Mutating a minibinder against an ADF-H domain-containing protein

The target is an ADF-H domain-containing protein from Chelicerata: MMKIRYELWIKDQEKCINNPLKVGVASSGVTVSNEAKTVYEEVKKDKKYRYIIYHIKDERVIDVETTAERSATYADFLEQLQNFKSECRYCVFDFPASIRAEGASECPMSVDRLVLMTWCPETAKIKQKMLYSSSYDALKKALVGVYKYVQACDFEEVSQEAIESAFQSSRK

The starting binder is: DISEILQNRFRIFLEAVEKIRRGDDDSLDDFESIDDMYNYFKRYFKKYSDREEARRYLEKMEEIYRELKQ

All structures and outcomes described here come from computation, and none has been measured in the laboratory.

Round 1. The mutation D29->K replaces an aspartate in the binder's second helix that lies against target K125 and I126 and hydrogen bonds to the I126 backbone. Note on this mutation: predicted binding goes down sharply. The variant has no reliable docking position. A lysine cannot accept a backbone hydrogen bond, and its charge probably repels target K125. The starting design remains the parent.

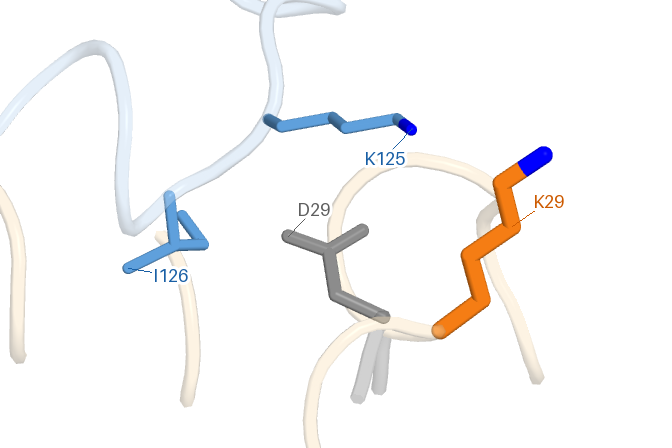
D29->K beside target K125 and I126, with the old side chain in gray, the new one in orange and target residues in blue. Each close-up shows one of several predicted models, with close polar atoms joined by dashes; a bond that most other predictions lack is treated as absent in the text.

Round 2. E15->N changes a first-helix glutamate that forms a salt bridge with target K129 and rests against the like-charged E122. What is modeled is a shorter, neutral residue, and it appears to impair binding. The binder shifts, and its N15 only grazes target E122. The salt bridge seems worth more than any relief from repulsion.

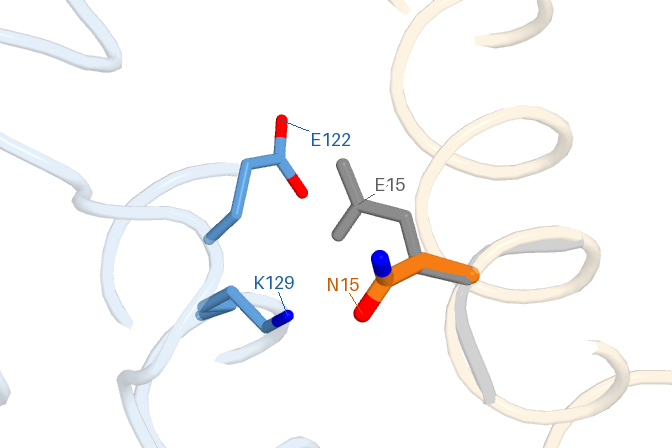
E15->N with target E122 and K129, the old binder superimposed on the new pose.

Round 3. The binder is changed by I12->E/Y40->W/F41->V. All three original residues touch target M130, with I12 also meeting target K129, Y40 meeting K127 and F41 meeting I126. What follows for predicted binding is impairment. The binder docks differently: E12 pairs with target K129 but approaches E122, W40 adds target L131, and V41 loses target I126. Disturbed hydrophobic packing is a likely cause, though no single mutation can be blamed.

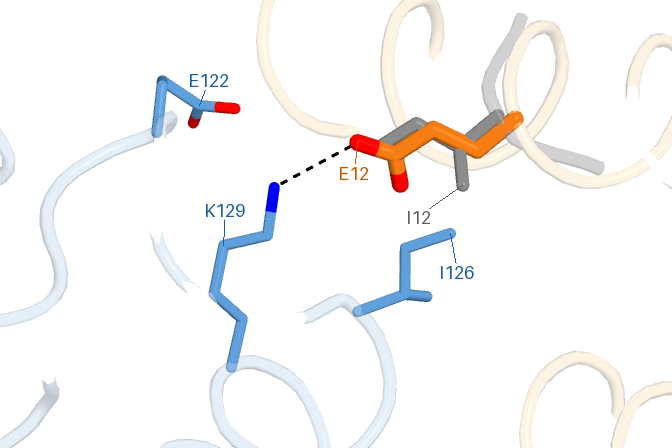
I12->E with target E122, I126 and K129, the old binder superimposed on the new pose.

Round 4. D29->W puts a large aromatic ring in place of the aspartate that touches target K125 and bonds to the I126 backbone. Note on this exchange: computed binding goes down. W29 finds no lasting partner. As the binder shifts, its D30 backbone bonds to target K127 and its E15 slips off target E122. The new bond apparently fails to repay the loss of the aspartate.

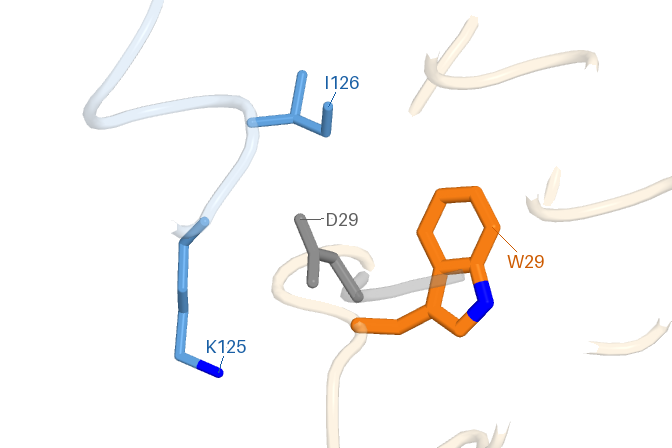
D29->W beside target K125 and I126.

Round 5. Y40->E alters a third-helix tyrosine that lies on target K127 and M130. What is modeled is an acid in place of a ring, and it appears to impair binding severely. No dependable complex emerges. Although glutamate could in principle pair with lysine, this site seems to need a broad nonpolar face against the methionine and the lysine's hydrocarbon stem.

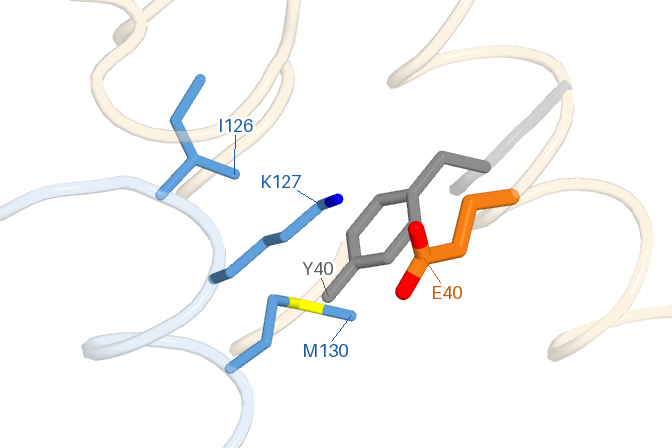
Y40->E with target I126, K127 and M130, the variant superimposed on the parent's pose.

Round 6. The binder is changed by K47->A, trimming a third-helix lysine that only brushes target S27. What follows for predicted binding is enhancement, and the variant becomes the parent. A47 makes no stable contact, and a shift in pose costs the bond from binder N8 to target Q151 and the packing of binder E15 against target E122. These contacts do not explain the gain, though shedding a positive charge near a lysine-rich surface may help.

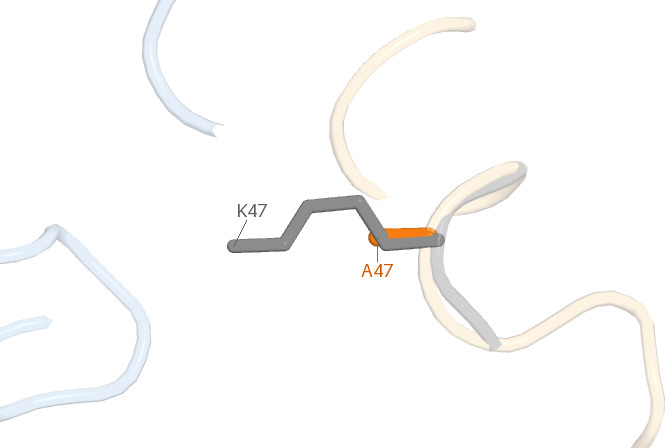
K47->A, the old binder superimposed on the new pose, with no target residue near enough to draw.

Round 7. D30->G/F31->W/Y48->S alters the loop phenylalanine that sits against target I126 and K127, along with D30 and Y48, which lightly touch target K125 and S27 respectively. Note on this trio: predicted binding goes down steeply. The binder cannot be placed with confidence. Glycine may loosen the second helix, or tryptophan may crowd the site, but the effects cannot be separated.

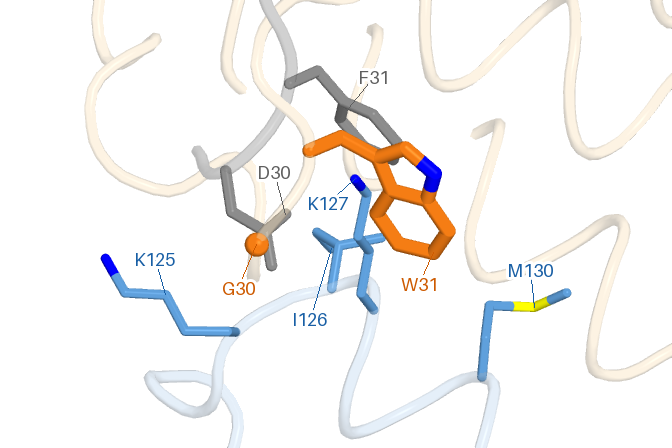
F31->W and D30->G with target K125, I126, K127 and M130, the variant superimposed on the parent's pose.

Round 8. D30->E lengthens an aspartate that just reaches target K125. What is modeled is one extra methylene, and it appears to leave binding essentially unaffected. E30 lies against target K125 and I126 and bonds to the backbone of I126 and K127, while binder N8 regains target Q151. Binder D29, however, loses its hold on K125 and I126, so one acid seems simply to take over from another. The parent is kept.

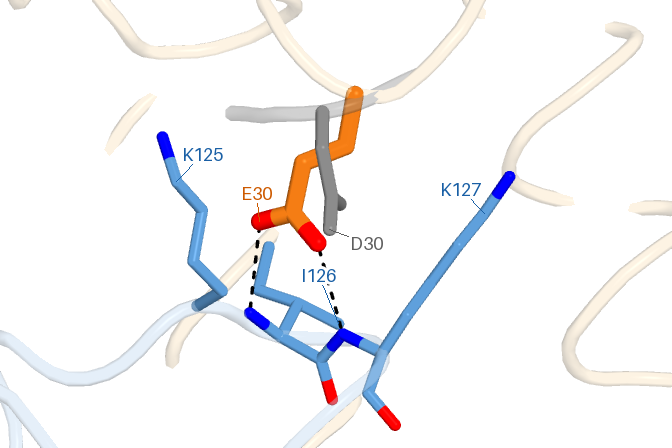
D30->E beside target K125, I126 and K127.

Round 9. The binder is changed by I5->N/F41->V/Y44->V. I5 skims target S27 and D137, F41 covers target I126 and M130, and Y44 also leans on M130. What follows for computed binding is a large impairment. N5 makes only faint contacts, V41 loses target I126, and both V44 and binder R9 come away from target M130. The smaller side chains probably leave this hydrophobic patch poorly covered, though their individual shares are unknown.

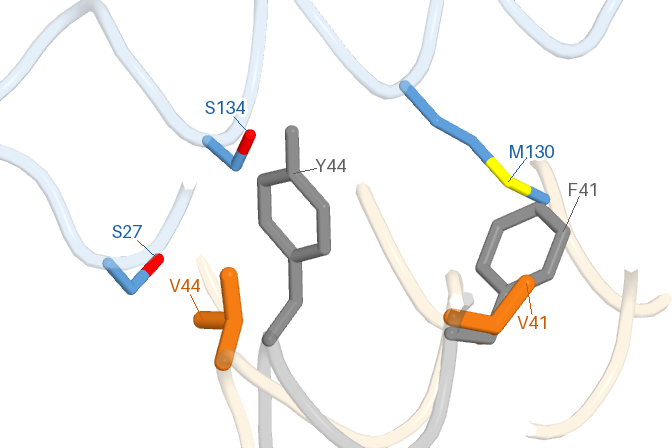
Y44->V and F41->V with target S27, M130 and S134, the old binder superimposed on the new pose.

Round 10. R11->K/E15->Q/D29->I replaces an arginine that grazes target Q151, the glutamate paired with target K129, and the aspartate bonded to the target I126 backbone. Note on this set: predicted binding goes far down. Q15 retains a hydrogen bond to target K129, but K11 and I29 have no persistent partners. Removing two acids that face lysines plausibly outweighs the bonds gained by binder N8 and D30.

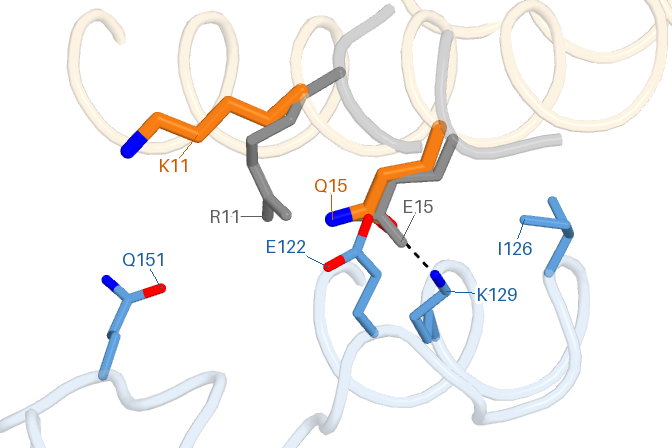
E15->Q and R11->K with target E122, I126, K129 and Q151.

Round 11. R9->H/D30->E/Y44->K touches all three helices. R9 lies on target M130 and bonds to S134, D30 brushes target K125, and Y44 rests on target M130. What is modeled is the combination, and it appears to enhance binding, giving a new parent. H9 fits against target M130, S133 and S134 and bonds to S133. E30 bonds to the target backbone at I126 and K127, again in place of binder D29, and K44 stays on target M130. Binder N8 and K19 gain bonds to target Q151 and the E122 backbone respectively. Since D30->E alone makes little difference, the gain probably involves H9, K44 or their interplay with E30.

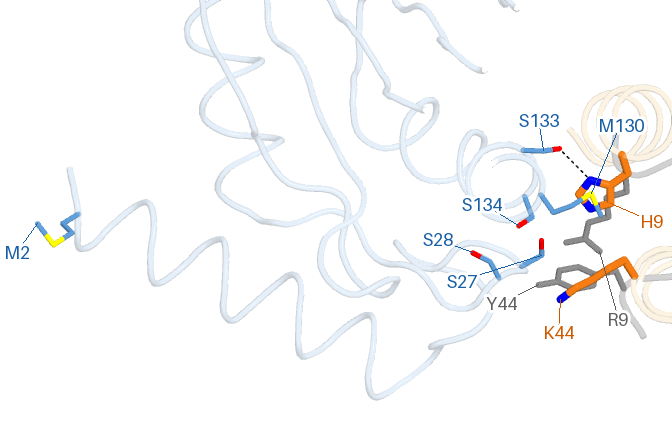
R9->H and Y44->K with target residues including M130, S133 and S134.

Round 12. The binder is changed by K46->E, reversing a third-helix charge that has no regular contact with the target. What follows for predicted binding is no net effect. E46 is equally uninvolved, which suggests that charge matters little at this position. The mutation is not carried forward.

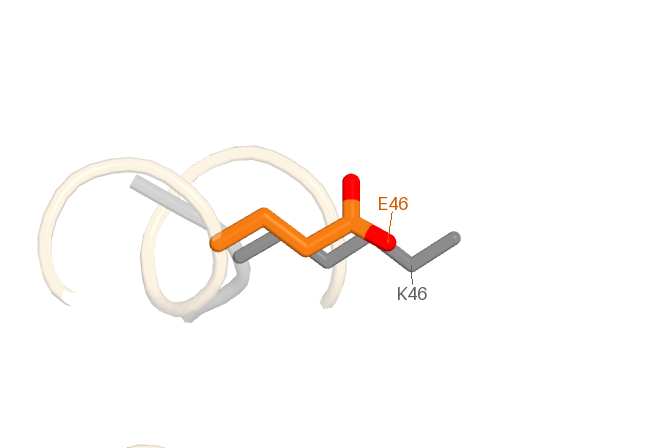
K46->E, with no target residue near enough to draw.

Round 13. D1->T/E30->M/Y40->N changes the first residue, whose backbone bonds to target D137, the glutamate holding the target backbone at I126 and K127, and the tyrosine over target K127 and M130. Note on these mutations: computed binding goes down heavily. No trustworthy pose is found. Methionine cannot reproduce a carboxylate's hydrogen bonds, and the loss of the ring recalls round 5, so either may be responsible.

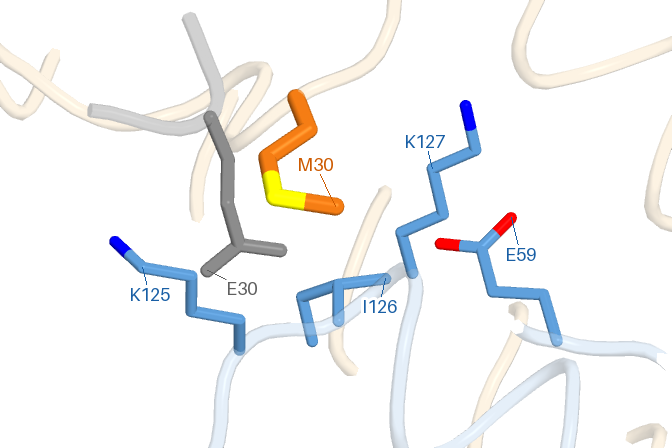
E30->M with target E59, K125, I126 and K127.

Round 14. S27->R/E30->D/F41->L alters three binder residues that all touch target I126, with E30 also bonding to the backbone there and F41 reaching target M130. What is modeled is a reshaping of this cluster, and it appears to impair binding greatly. The docking becomes uncertain. Earlier parents tolerate aspartate at position 30, so suspicion falls more on the bulky, positive arginine or the missing phenyl ring, although neither is tested alone.

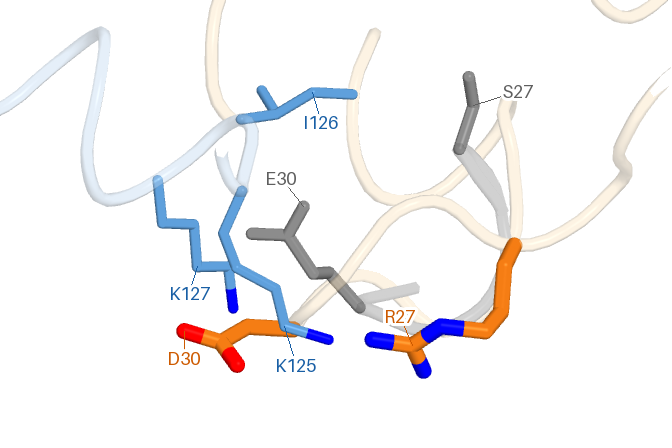
E30->D and S27->R with target K125, I126 and K127, the variant superimposed on the parent's pose.

Round 15. The binder is changed by K44->V, at a lysine lying against target M130. What follows for predicted binding is impairment. V44 still touches M130, so the local contact offers no clear explanation. Elsewhere, binder E15 and E30 lose packing with target E122 and I126 respectively, while binder D29 returns to I126. Valine suits helices less well than lysine or tyrosine and may subtly unsettle the third helix.

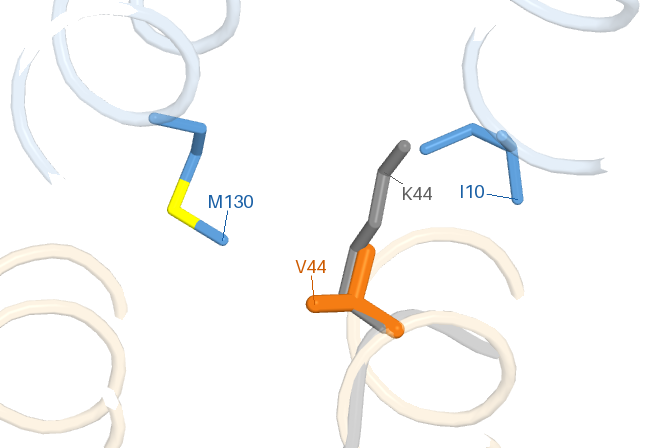
K44->V with target I10 and M130, the old binder superimposed on the new pose.

Round 16. In E4->Y/I5->V/F31->M, the original glutamate forms a salt bridge with target K140, bonds to Q151 and touches Y136. I5 meets target S134, and F31 meets target I126 and K127. Note on this combination: predicted binding goes down. Y4 and V5 make only glancing contacts, M31 keeps the phenylalanine's partners, and binder D29 displaces E30 at target I126. The lost polar bonds of E4 are a plausible cause, but are not isolated.

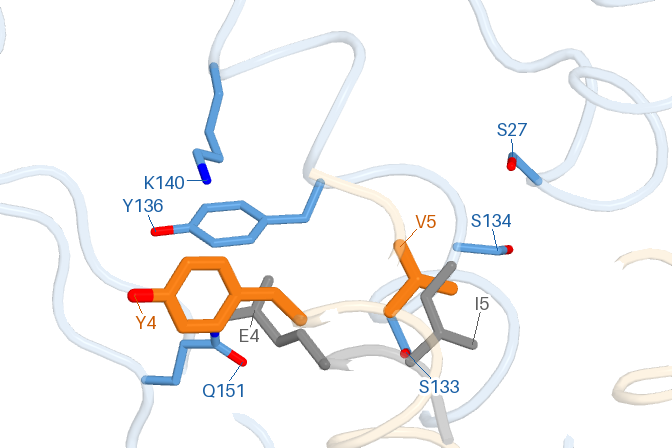
E4->Y and I5->V with target residues including S134, Y136, K140 and Q151.

Round 17. I5->M replaces the first-helix isoleucine that rests on target S134. What is modeled is a longer, unbranched side chain, and it appears to enhance binding, so the mutation is kept. M5 preserves that contact and adds a backbone hydrogen bond to target S133. Its flexibility may let the helix settle closer to the target.

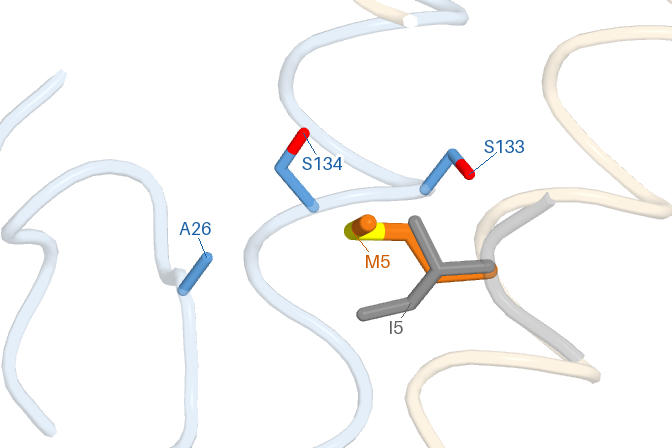
I5->M with target A26, S133 and S134, the old binder superimposed on the new pose.

The best design overall carries I5->M/R9->H/D30->E/Y44->K/K47->A, has a confidently modeled interface, and is predicted to bind far better than the start: DISEMLQNHFRIFLEAVEKIRRGDDDSLDEFESIDDMYNYFKRKFKAYSDREEARRYLEKMEEIYRELKQ

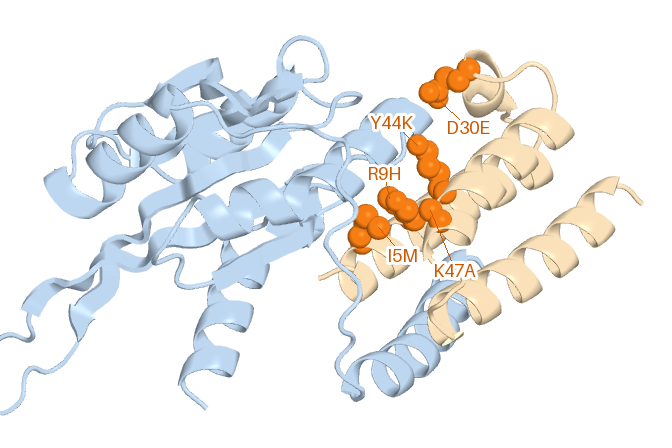
The whole final complex, with the target in pale blue, the binder in pale orange and side chains that differ from the start as orange spheres.

For this target, the predictions favor a binder that covers target I126 and M130 with large nonpolar side chains: isoleucine at binder position 12 and aromatic rings at 31, 40 and 41. Around that center they favor well-placed acids, with E4 facing target K140 and Q151, E15 facing target K129, and a carboxylate at 29 or 30 meeting the target backbone at I126. Methionine at 5 and alanine at 47 each improve predicted binding as single mutations, whereas histidine at 9, beside target S133, enters only in combination. At 44, lysine is preferred to valine.

The predictions disfavor replacing D29 with a basic or bulky residue, exchanging E15 for a short amide, and putting an acid in place of Y40. Combinations that shrink F41 or remove E4 also fare poorly, while charge at position 46 appears to matter little.